# Side-chain changes in a minibinder against a hemerythrin-like protein

Target, a hemerythrin-like domain-containing protein from Actinomycetota: MCSYCGCKDIDLIGRYMDEHEQLVNELGILRRACDKQDLDAVQAACAHLAGLMQPHFDSEERSLFAVLREDEDFTEHVDDLCAEHGDLWGLFDAVKQGDFGGYKAFEDRLRVHMDREDNGLFPAAAVSLDGPSWERIMELA

Starting design, an 83-residue minibinder: MSIKSKFIRFSLHIARNYGDKEFARAFNAFMLAYPEMDKEEALEELKELLERAKNIKDEEDREEVEEFLREVIKEIEEEIKRR

Predicted structure:
């Protein structure tokens, strides 16, 4: 685990980073299933991945992103990250519907997205937000 | 714009735009520790980041990072001189 980021000691950031690790694990499973063109394995991996992605994206959008969007230092970056969630669902849906060659684009985009959060948004939020703001975020998460 | 806001905006910018993840992580570690540093300590750390930035492979990225670091170093040096 990366020791450079004290921001993961904040309960919600730590939770989101753990969820990113779970998503990375599921990407490996999806990749292997797509490589083998194993339809049953692809469908199972997609179902599990959607079950992780949906609550994760929803929690970020209704809590951390909503509060950060109020801060002009963050507004544009948060809007971009929200748009990336939509783009990722589009790429995911193509793989789920049978475009197994598309898994690479989906995986690459999801990894870049999570990296922008882990190494950008989360550290910056940890520096910027005060205790009351974190309490509000946790209530909405 | 406060120096804290400059650090936040720069962190978000490099995370979005730069391929050098090692530098981004080093800068974020500095930024997270900065509130506990005095100005002399922060200046030392920023100068070390400037040296580290020389290892950034992409020339445009390297130049942008070095320019930012020189600007904030100068700002802190001026604050120290005004004490």
């Amino acid at each position: 685990m990366c020791s450079y980021c004290g921001c993961k000691d904040i309960d919600l950031i730590g939770r989101y980073m753990d969820e990113h690790e779970q998503l990375v694990n599921e990407l490996g499973i999806l990749r292997r299933a797509c490589d083998k063109q194993d339809l049953d394995a692809v469908q199972a991996a997609c179902a599990h991945l959607a079950g992780l992605m949906q609550p994760h994206f929803d929690s970020e959008e209704r809590s951390l992103f909503a509060v950060l969007r109020e801060d002009e230092d963050f507004t544009e970056h948060v809007d971009d990250l929200c748009a990336e969630h939509g783009d990722l669902w589009g790429l995911f849906d193509a793989v789920k519907q049978g475009d197994f060659g598309g898994y690479k684009a989906f995986e690459d985009r999801l990894r870049v997205h999570m990296d922008r959060e882990d190494n950008g948004l989360f550290p910056a939020a940890a520096v910027s937000l005060d205790g009351p703001s974190w309490e509000r975020i946790m209530e909405l998460a | 714009m406060s120096i804290k806001s400059k650090f936040i905006r720069f962190s978000l910018h490099i995370a979005r735009n730069y391929g050098d993840k090692e530098f981004a992580r080093a800068f974020n570690a500095f930024m997270l520790a900065y509130p506990e540093m005095d100005k002399e300590e922060a200046l030392e750390e920023l100068k070390e980041l400037l040296e580290r930035a020389k290892n950034i492979k992409d020339e445009e990225d390297r130049e942008e990072v070095e320019e930012f670091l020189r600007e904030v170093i100068k700002e802190i040096e001026e604050e120290i001189k005004r004490r």

The site is mostly helical. It includes a largely nonpolar patch (Phe74, Leu121, Pro123, Ala124, Val127) and the acidic Asp73, Asp80 and Asp115.

On the binder's first helix, Ile8 and Leu12 pack against the patch, Ser5 and Arg9 engage Asp73, and Arg16 pairs with Asp80. On its second helix, Lys21 pairs with Asp115, Asn28 hydrogen-bonds to the backbone of target Asn119, and Met31 and Leu32 rest on Val127.

All structures and binding outcomes here are computed, not measured. Each trial is compared with the template, the best design up to that point.

## Trial 1: S5H, R25N, N28Q, L32T

These changes bring a large predicted loss. The variant has no reliable modelled pose, so its contacts cannot be read. In the template, Ser5 and Asn28 form hydrogen bonds and Leu32 covers target Val127, while Arg25 only grazes the target. Disturbing any of these could contribute.

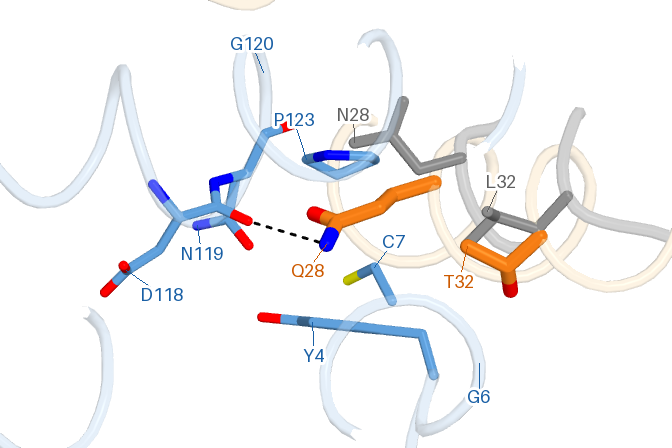
N28Q and L32T near target Asn119, Gly120 and Pro123, with old side chains gray, new ones orange and target residues blue. These views use one predicted model apiece and draw its polar contacts as dashes; some don't hold up in repeat predictions, and the text doesn't count them.

## Trial 2: S5R, R16H, R25F, M31V

Predicted binding is greatly reduced, again without a dependable pose. Histidine is shorter than Arg16 and usually neutral, making it a poor substitute in the salt bridge to target Asp80, and valine has less reach than Met31. Both trials so far also replace Ser5 and Arg25, so the cause remains open.

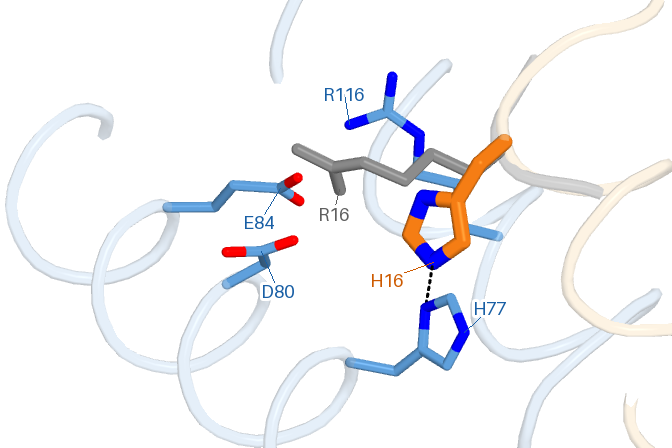
R16H beside target His77, Asp80, Glu84 and Arg116.

## Trial 3: K21Y

This variant is predicted to bind more tightly and becomes the template. Tyr21 gives up the lysine's salt bridge to target Asp115 but packs against both Asp115 and Asn119, and binder Ile8 picks up Val127. A broad ring lying on this polar surface may be worth more than a flexible charge pair.

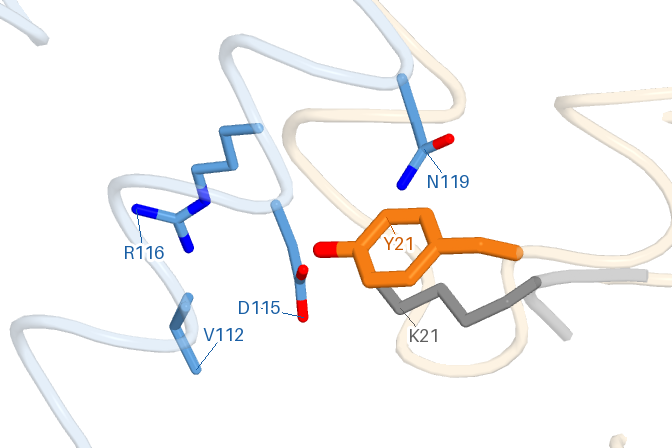
K21Y beside target Asp115, Arg116 and Asn119.

## Trial 4: Y21I, F30L, F68Y, K74E

The result is a predicted loss. Ile21 contacts target Asp115 and Asn119 just as tyrosine does, and binder positions 30, 68 and 74 make no lasting contact before or after. The contacts do not explain the outcome, which could reflect the smaller side chain at 21 or effects within the binder.

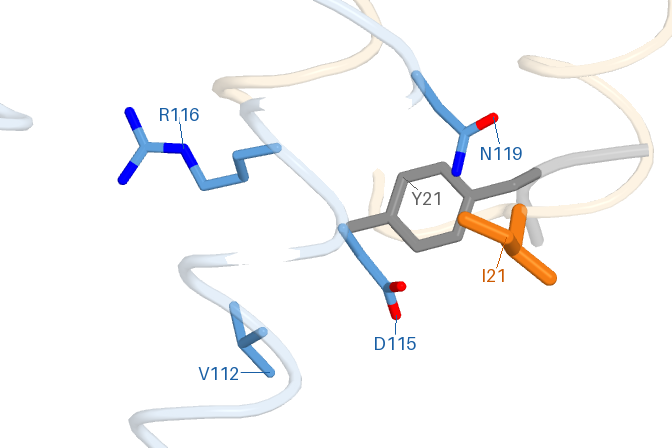
Y21I beside target Asp115, Arg116 and Asn119.

## Trial 5: S11V, M31L

Predicted binding is improved, and both changes are carried forward. Val11 extends serine's light contact with target Asn119 and Gly120 to Ala124. Leu31 keeps Val127 but loses Pro123, while binder Ile8 shifts from Ser128 to Ala124. A small nonpolar group at 11 plausibly suits this surface, though its effect cannot be separated from that of Leu31.

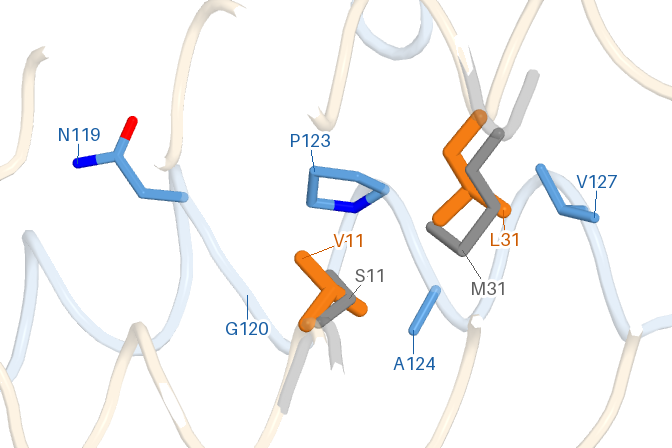
M31L and S11V against target Gly120, Pro123, Ala124 and Val127.

## Trial 6: A15S, R16K, A24I, F27Y

Together these give a predicted gain and form the next template. Lys16 keeps the salt bridge to target Asp80 and still lies near the like-charged Arg116, but loses arginine's contacts with His77 and Glu84. Ser15 now brushes His77, Ile24 just reaches Asn119, and Tyr27 stays out of contact. Elsewhere, binder Leu31 regains Pro123 and Leu12 loses Gly120. These mixed shifts offer no clear cause.

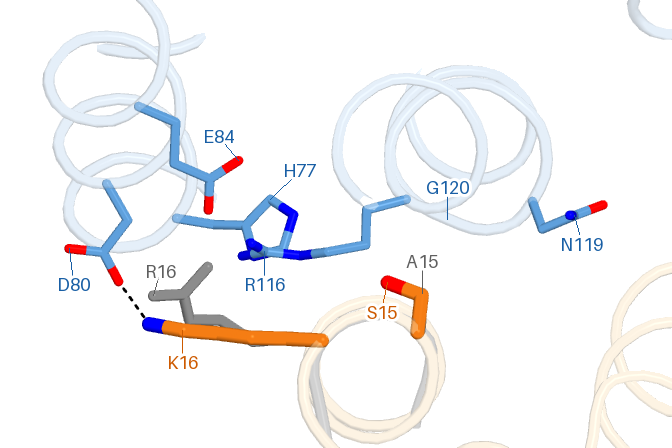
R16K and A15S near target His77, Asp80, Glu84 and Arg116.

## Trial 7: Y21H, N28Y

The pair is predicted to bind much more weakly, despite several new contacts. His21 hydrogen-bonds to target Asp115. Tyr28 reaches Cys2 and trades asparagine's backbone hydrogen bond with Asn119 for one with Gly120. However, binder Lys4 no longer packs on Val127, nor Leu31 on Pro123, which suggests that the bulky ring at 28 may unsettle the surrounding fit.

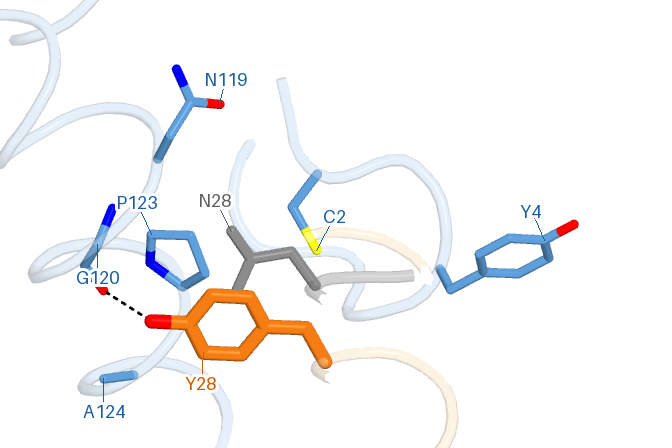
N28Y among target Cys2, Asn119, Gly120 and Pro123.

## Trial 8: I76V

Predicted binding is essentially unchanged, and the template stays. Position 76 lies on the binder's fourth helix, where neither isoleucine nor the slightly smaller valine has sustained contact with the target.

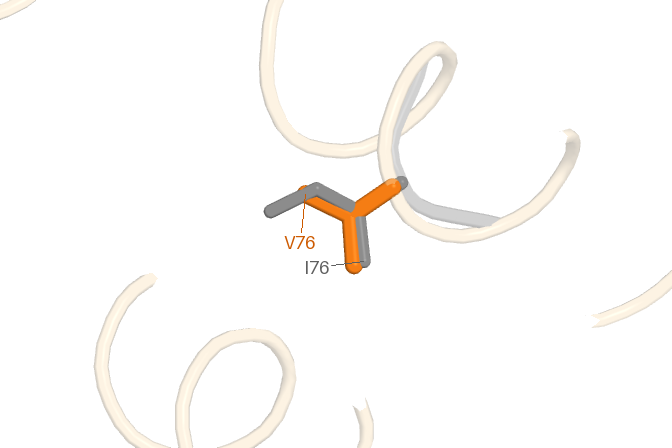
I76V, with no target residue close enough to be drawn.

## Trial 9: H13Y

This change makes no appreciable difference to predicted binding and is not kept. Although position 13 adjoins binder Leu12 on the first helix, neither histidine nor tyrosine engages the target.

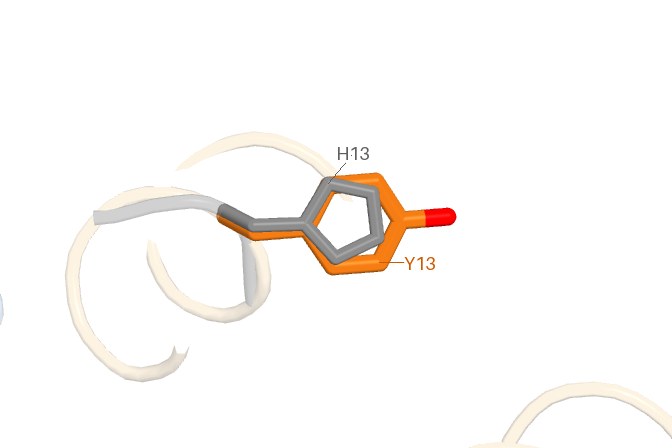
H13Y, with no target residue within drawing range.

## Trial 10: L12V

This single change causes a large predicted loss and leaves no trustworthy pose. Leu12 sits among target Phe74, His77, Leu121 and Ala124. Valine is also nonpolar, but it is shorter and less favorable in a helix, so it probably cannot fill this hollow.

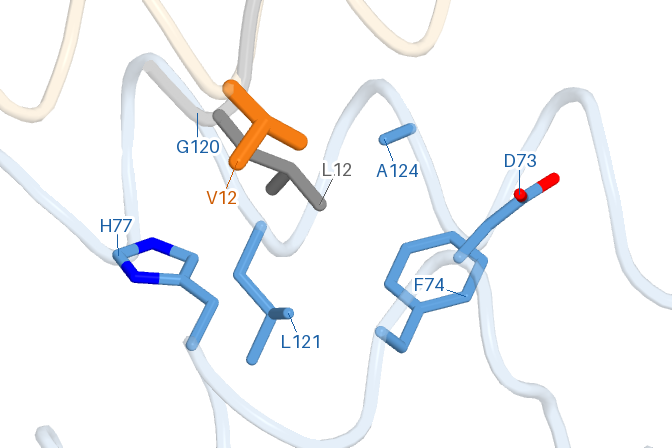
L12V among target Phe74, His77, Leu121 and Ala124.

## Trial 11: V11F

Predicted binding is sharply reduced. Where valine makes only light contact, Phe11 presses on target Gly120, Pro123 and Ala124. Binder Asn28 loses its hydrogen bond to Asn119, and Leu31 loses Pro123. The ring appears too large for the gap and may wedge the second helix away.

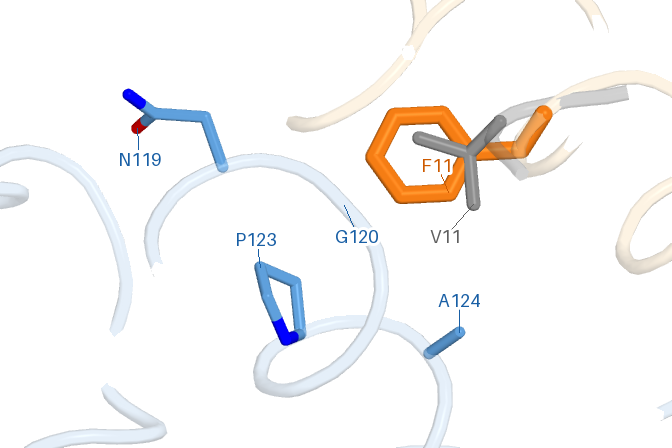
V11F facing target Asn119, Gly120, Pro123 and Ala124.

## Trial 12: K4E, S5D, L31I

A large predicted loss follows. Glu4 loses the lysine's packing and backbone hydrogen bond with target Val127, Asp5 loses the serine's hydrogen bond to Asp73, and Ile31 keeps Val127 but not Pro123. Repulsion between the new acidic groups and the target's Glu72 and Asp73 is a plausible contributor.

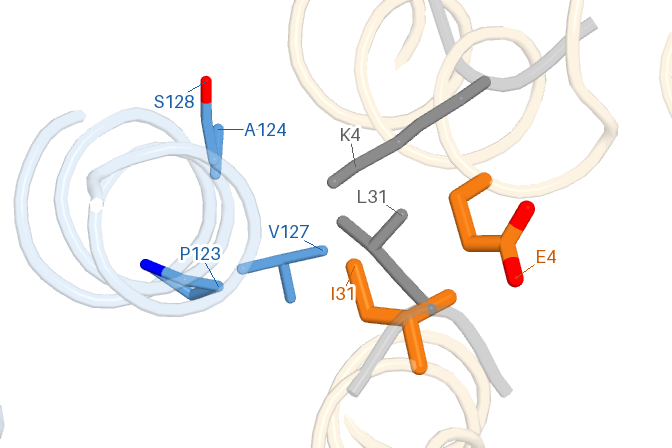
L31I and K4E near target Pro123, Val127 and Ser128.

## Trial 13: S15V, N28L, L32I, P35L

This variant is predicted to bind far more weakly and has no well-defined pose. Leucine cannot reproduce the Asn28 hydrogen bond, and valine may crowd the space that Ser15 occupies near target Arg116 and Gly120. The packing of Leu32 on Pro123 and of Pro35 on Val127 is also put at risk.

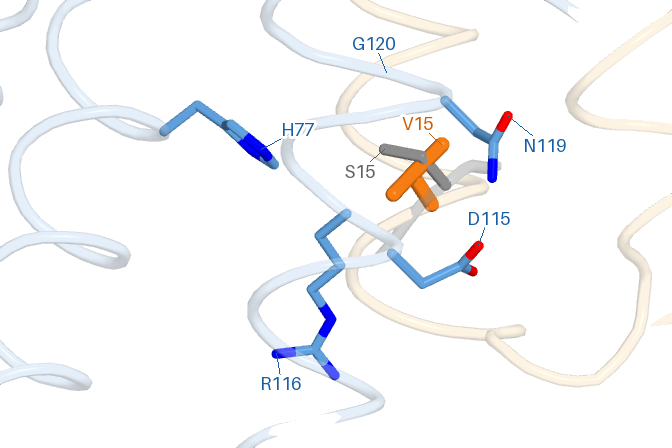
S15V near target His77, Arg116, Asn119 and Gly120.

## Trial 14: K4L, G19K, I76V

The combination yields a predicted gain and becomes the template. Leu4 only skims target Val127, without the lysine's hydrogen bond, and binder Ile8 moves from Ala124 to Ser128. Lys19, in a loop, and Val76 make no stable contact. I76V alone was neutral, which points toward the other changes, but the contacts do not account for the gain. The Lys4 hydrogen bond seems dispensable.

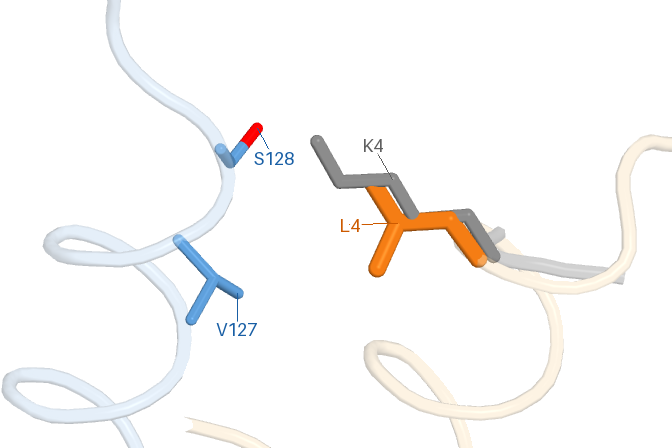
K4L beside target Val127 and Ser128.

## Trial 15: L31M, L32I

Predicted binding stays about the same, so the template is retained. Met31 adds target Ala124 to leucine's contacts, while Ile32 keeps Pro123 and exchanges Gly6 and Val127 for Cys5. Binder Leu4 and Ile24 pack more closely, but Lys16 loses its salt bridge to Asp80. These shifts may roughly cancel.

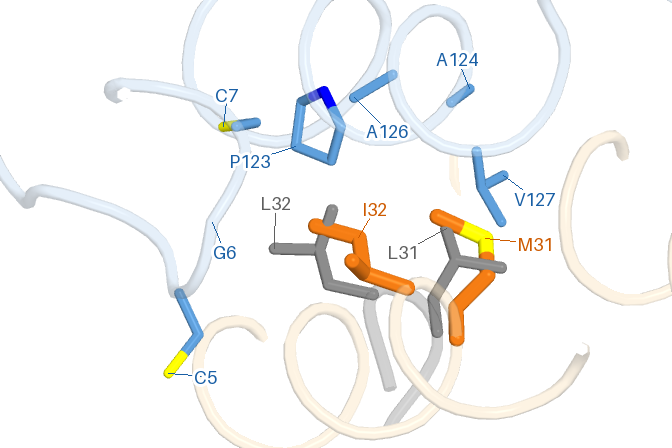
L32I and L31M near target Cys5, Pro123, Ala124 and Val127.

## Trial 16: K16Q, Y21L, N28D, P35I

Predicted binding is reduced. Neutral Gln16 keeps its contacts with target Arg116 but cannot form a salt bridge to Asp80. Asp28 stays against Asn119 and Pro123 but loses the hydrogen bond, as expected for a side chain with no donor. Leu21 loses a light contact with Asp115, and Ile35 only grazes Val127. Any of these may contribute.

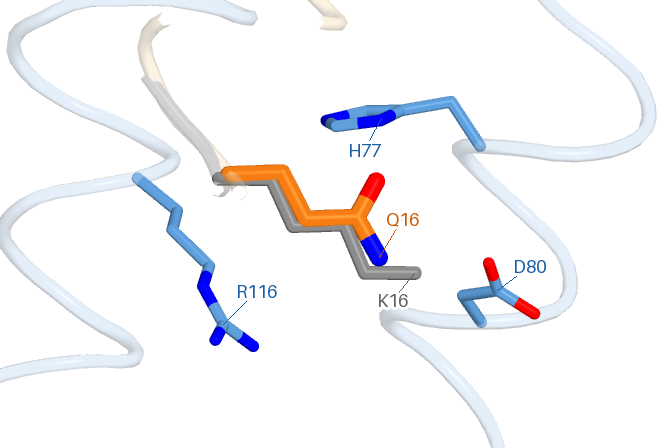
K16Q beside target His77, Asp80 and Arg116.

## The final design and what the target favors

The best design is the template from trial 14. It carries K4L, S11V, A15S, R16K, G19K, K21Y, A24I, F27Y, M31L and I76V, has a confidently modelled interface, and is predicted to bind far more tightly than the starting design.

Final sequence: MSILSKFIRFVLHISKNYKDYEFIRAYNAFLLAYPEMDKEEALEELKELLERAKNIKDEEDREEVEEFLREVIKEVEEEIKRR

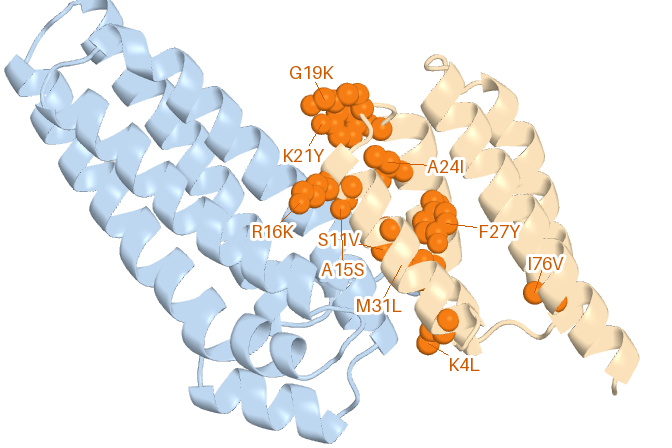
The whole final complex, with the target pale blue, the binder pale orange and side chains that differ from the start as orange spheres.

The predictions favor a closely fitted nonpolar center. Binder Leu12 fills the space among target Phe74, His77, Leu121 and Ala124, with Ile8 packing alongside. Leu31, Leu32 and Pro35 cover the stretch from target Pro123 to Val127, where the pairing of Met31 with Ile32 is also tolerated. Position 11 suits a small side chain such as valine, and position 21 favors tyrosine over the original lysine.

Around this center, the predictions favor Ser5 and Arg9 toward target Asp73, a basic residue at 16 toward Asp80, and Asn28 toward the Asn119 backbone. Every variant replacing Ser5 or Asn28 shows a predicted loss, although always in company with other changes.

The clearest things to avoid are shortening Leu12 and placing a bulky ring at 11, each a large predicted loss on its own. Acidic residues at 4 and 5 also look unfavorable, and added contacts appear to be a poor trade when they displace existing packing and hydrogen bonds.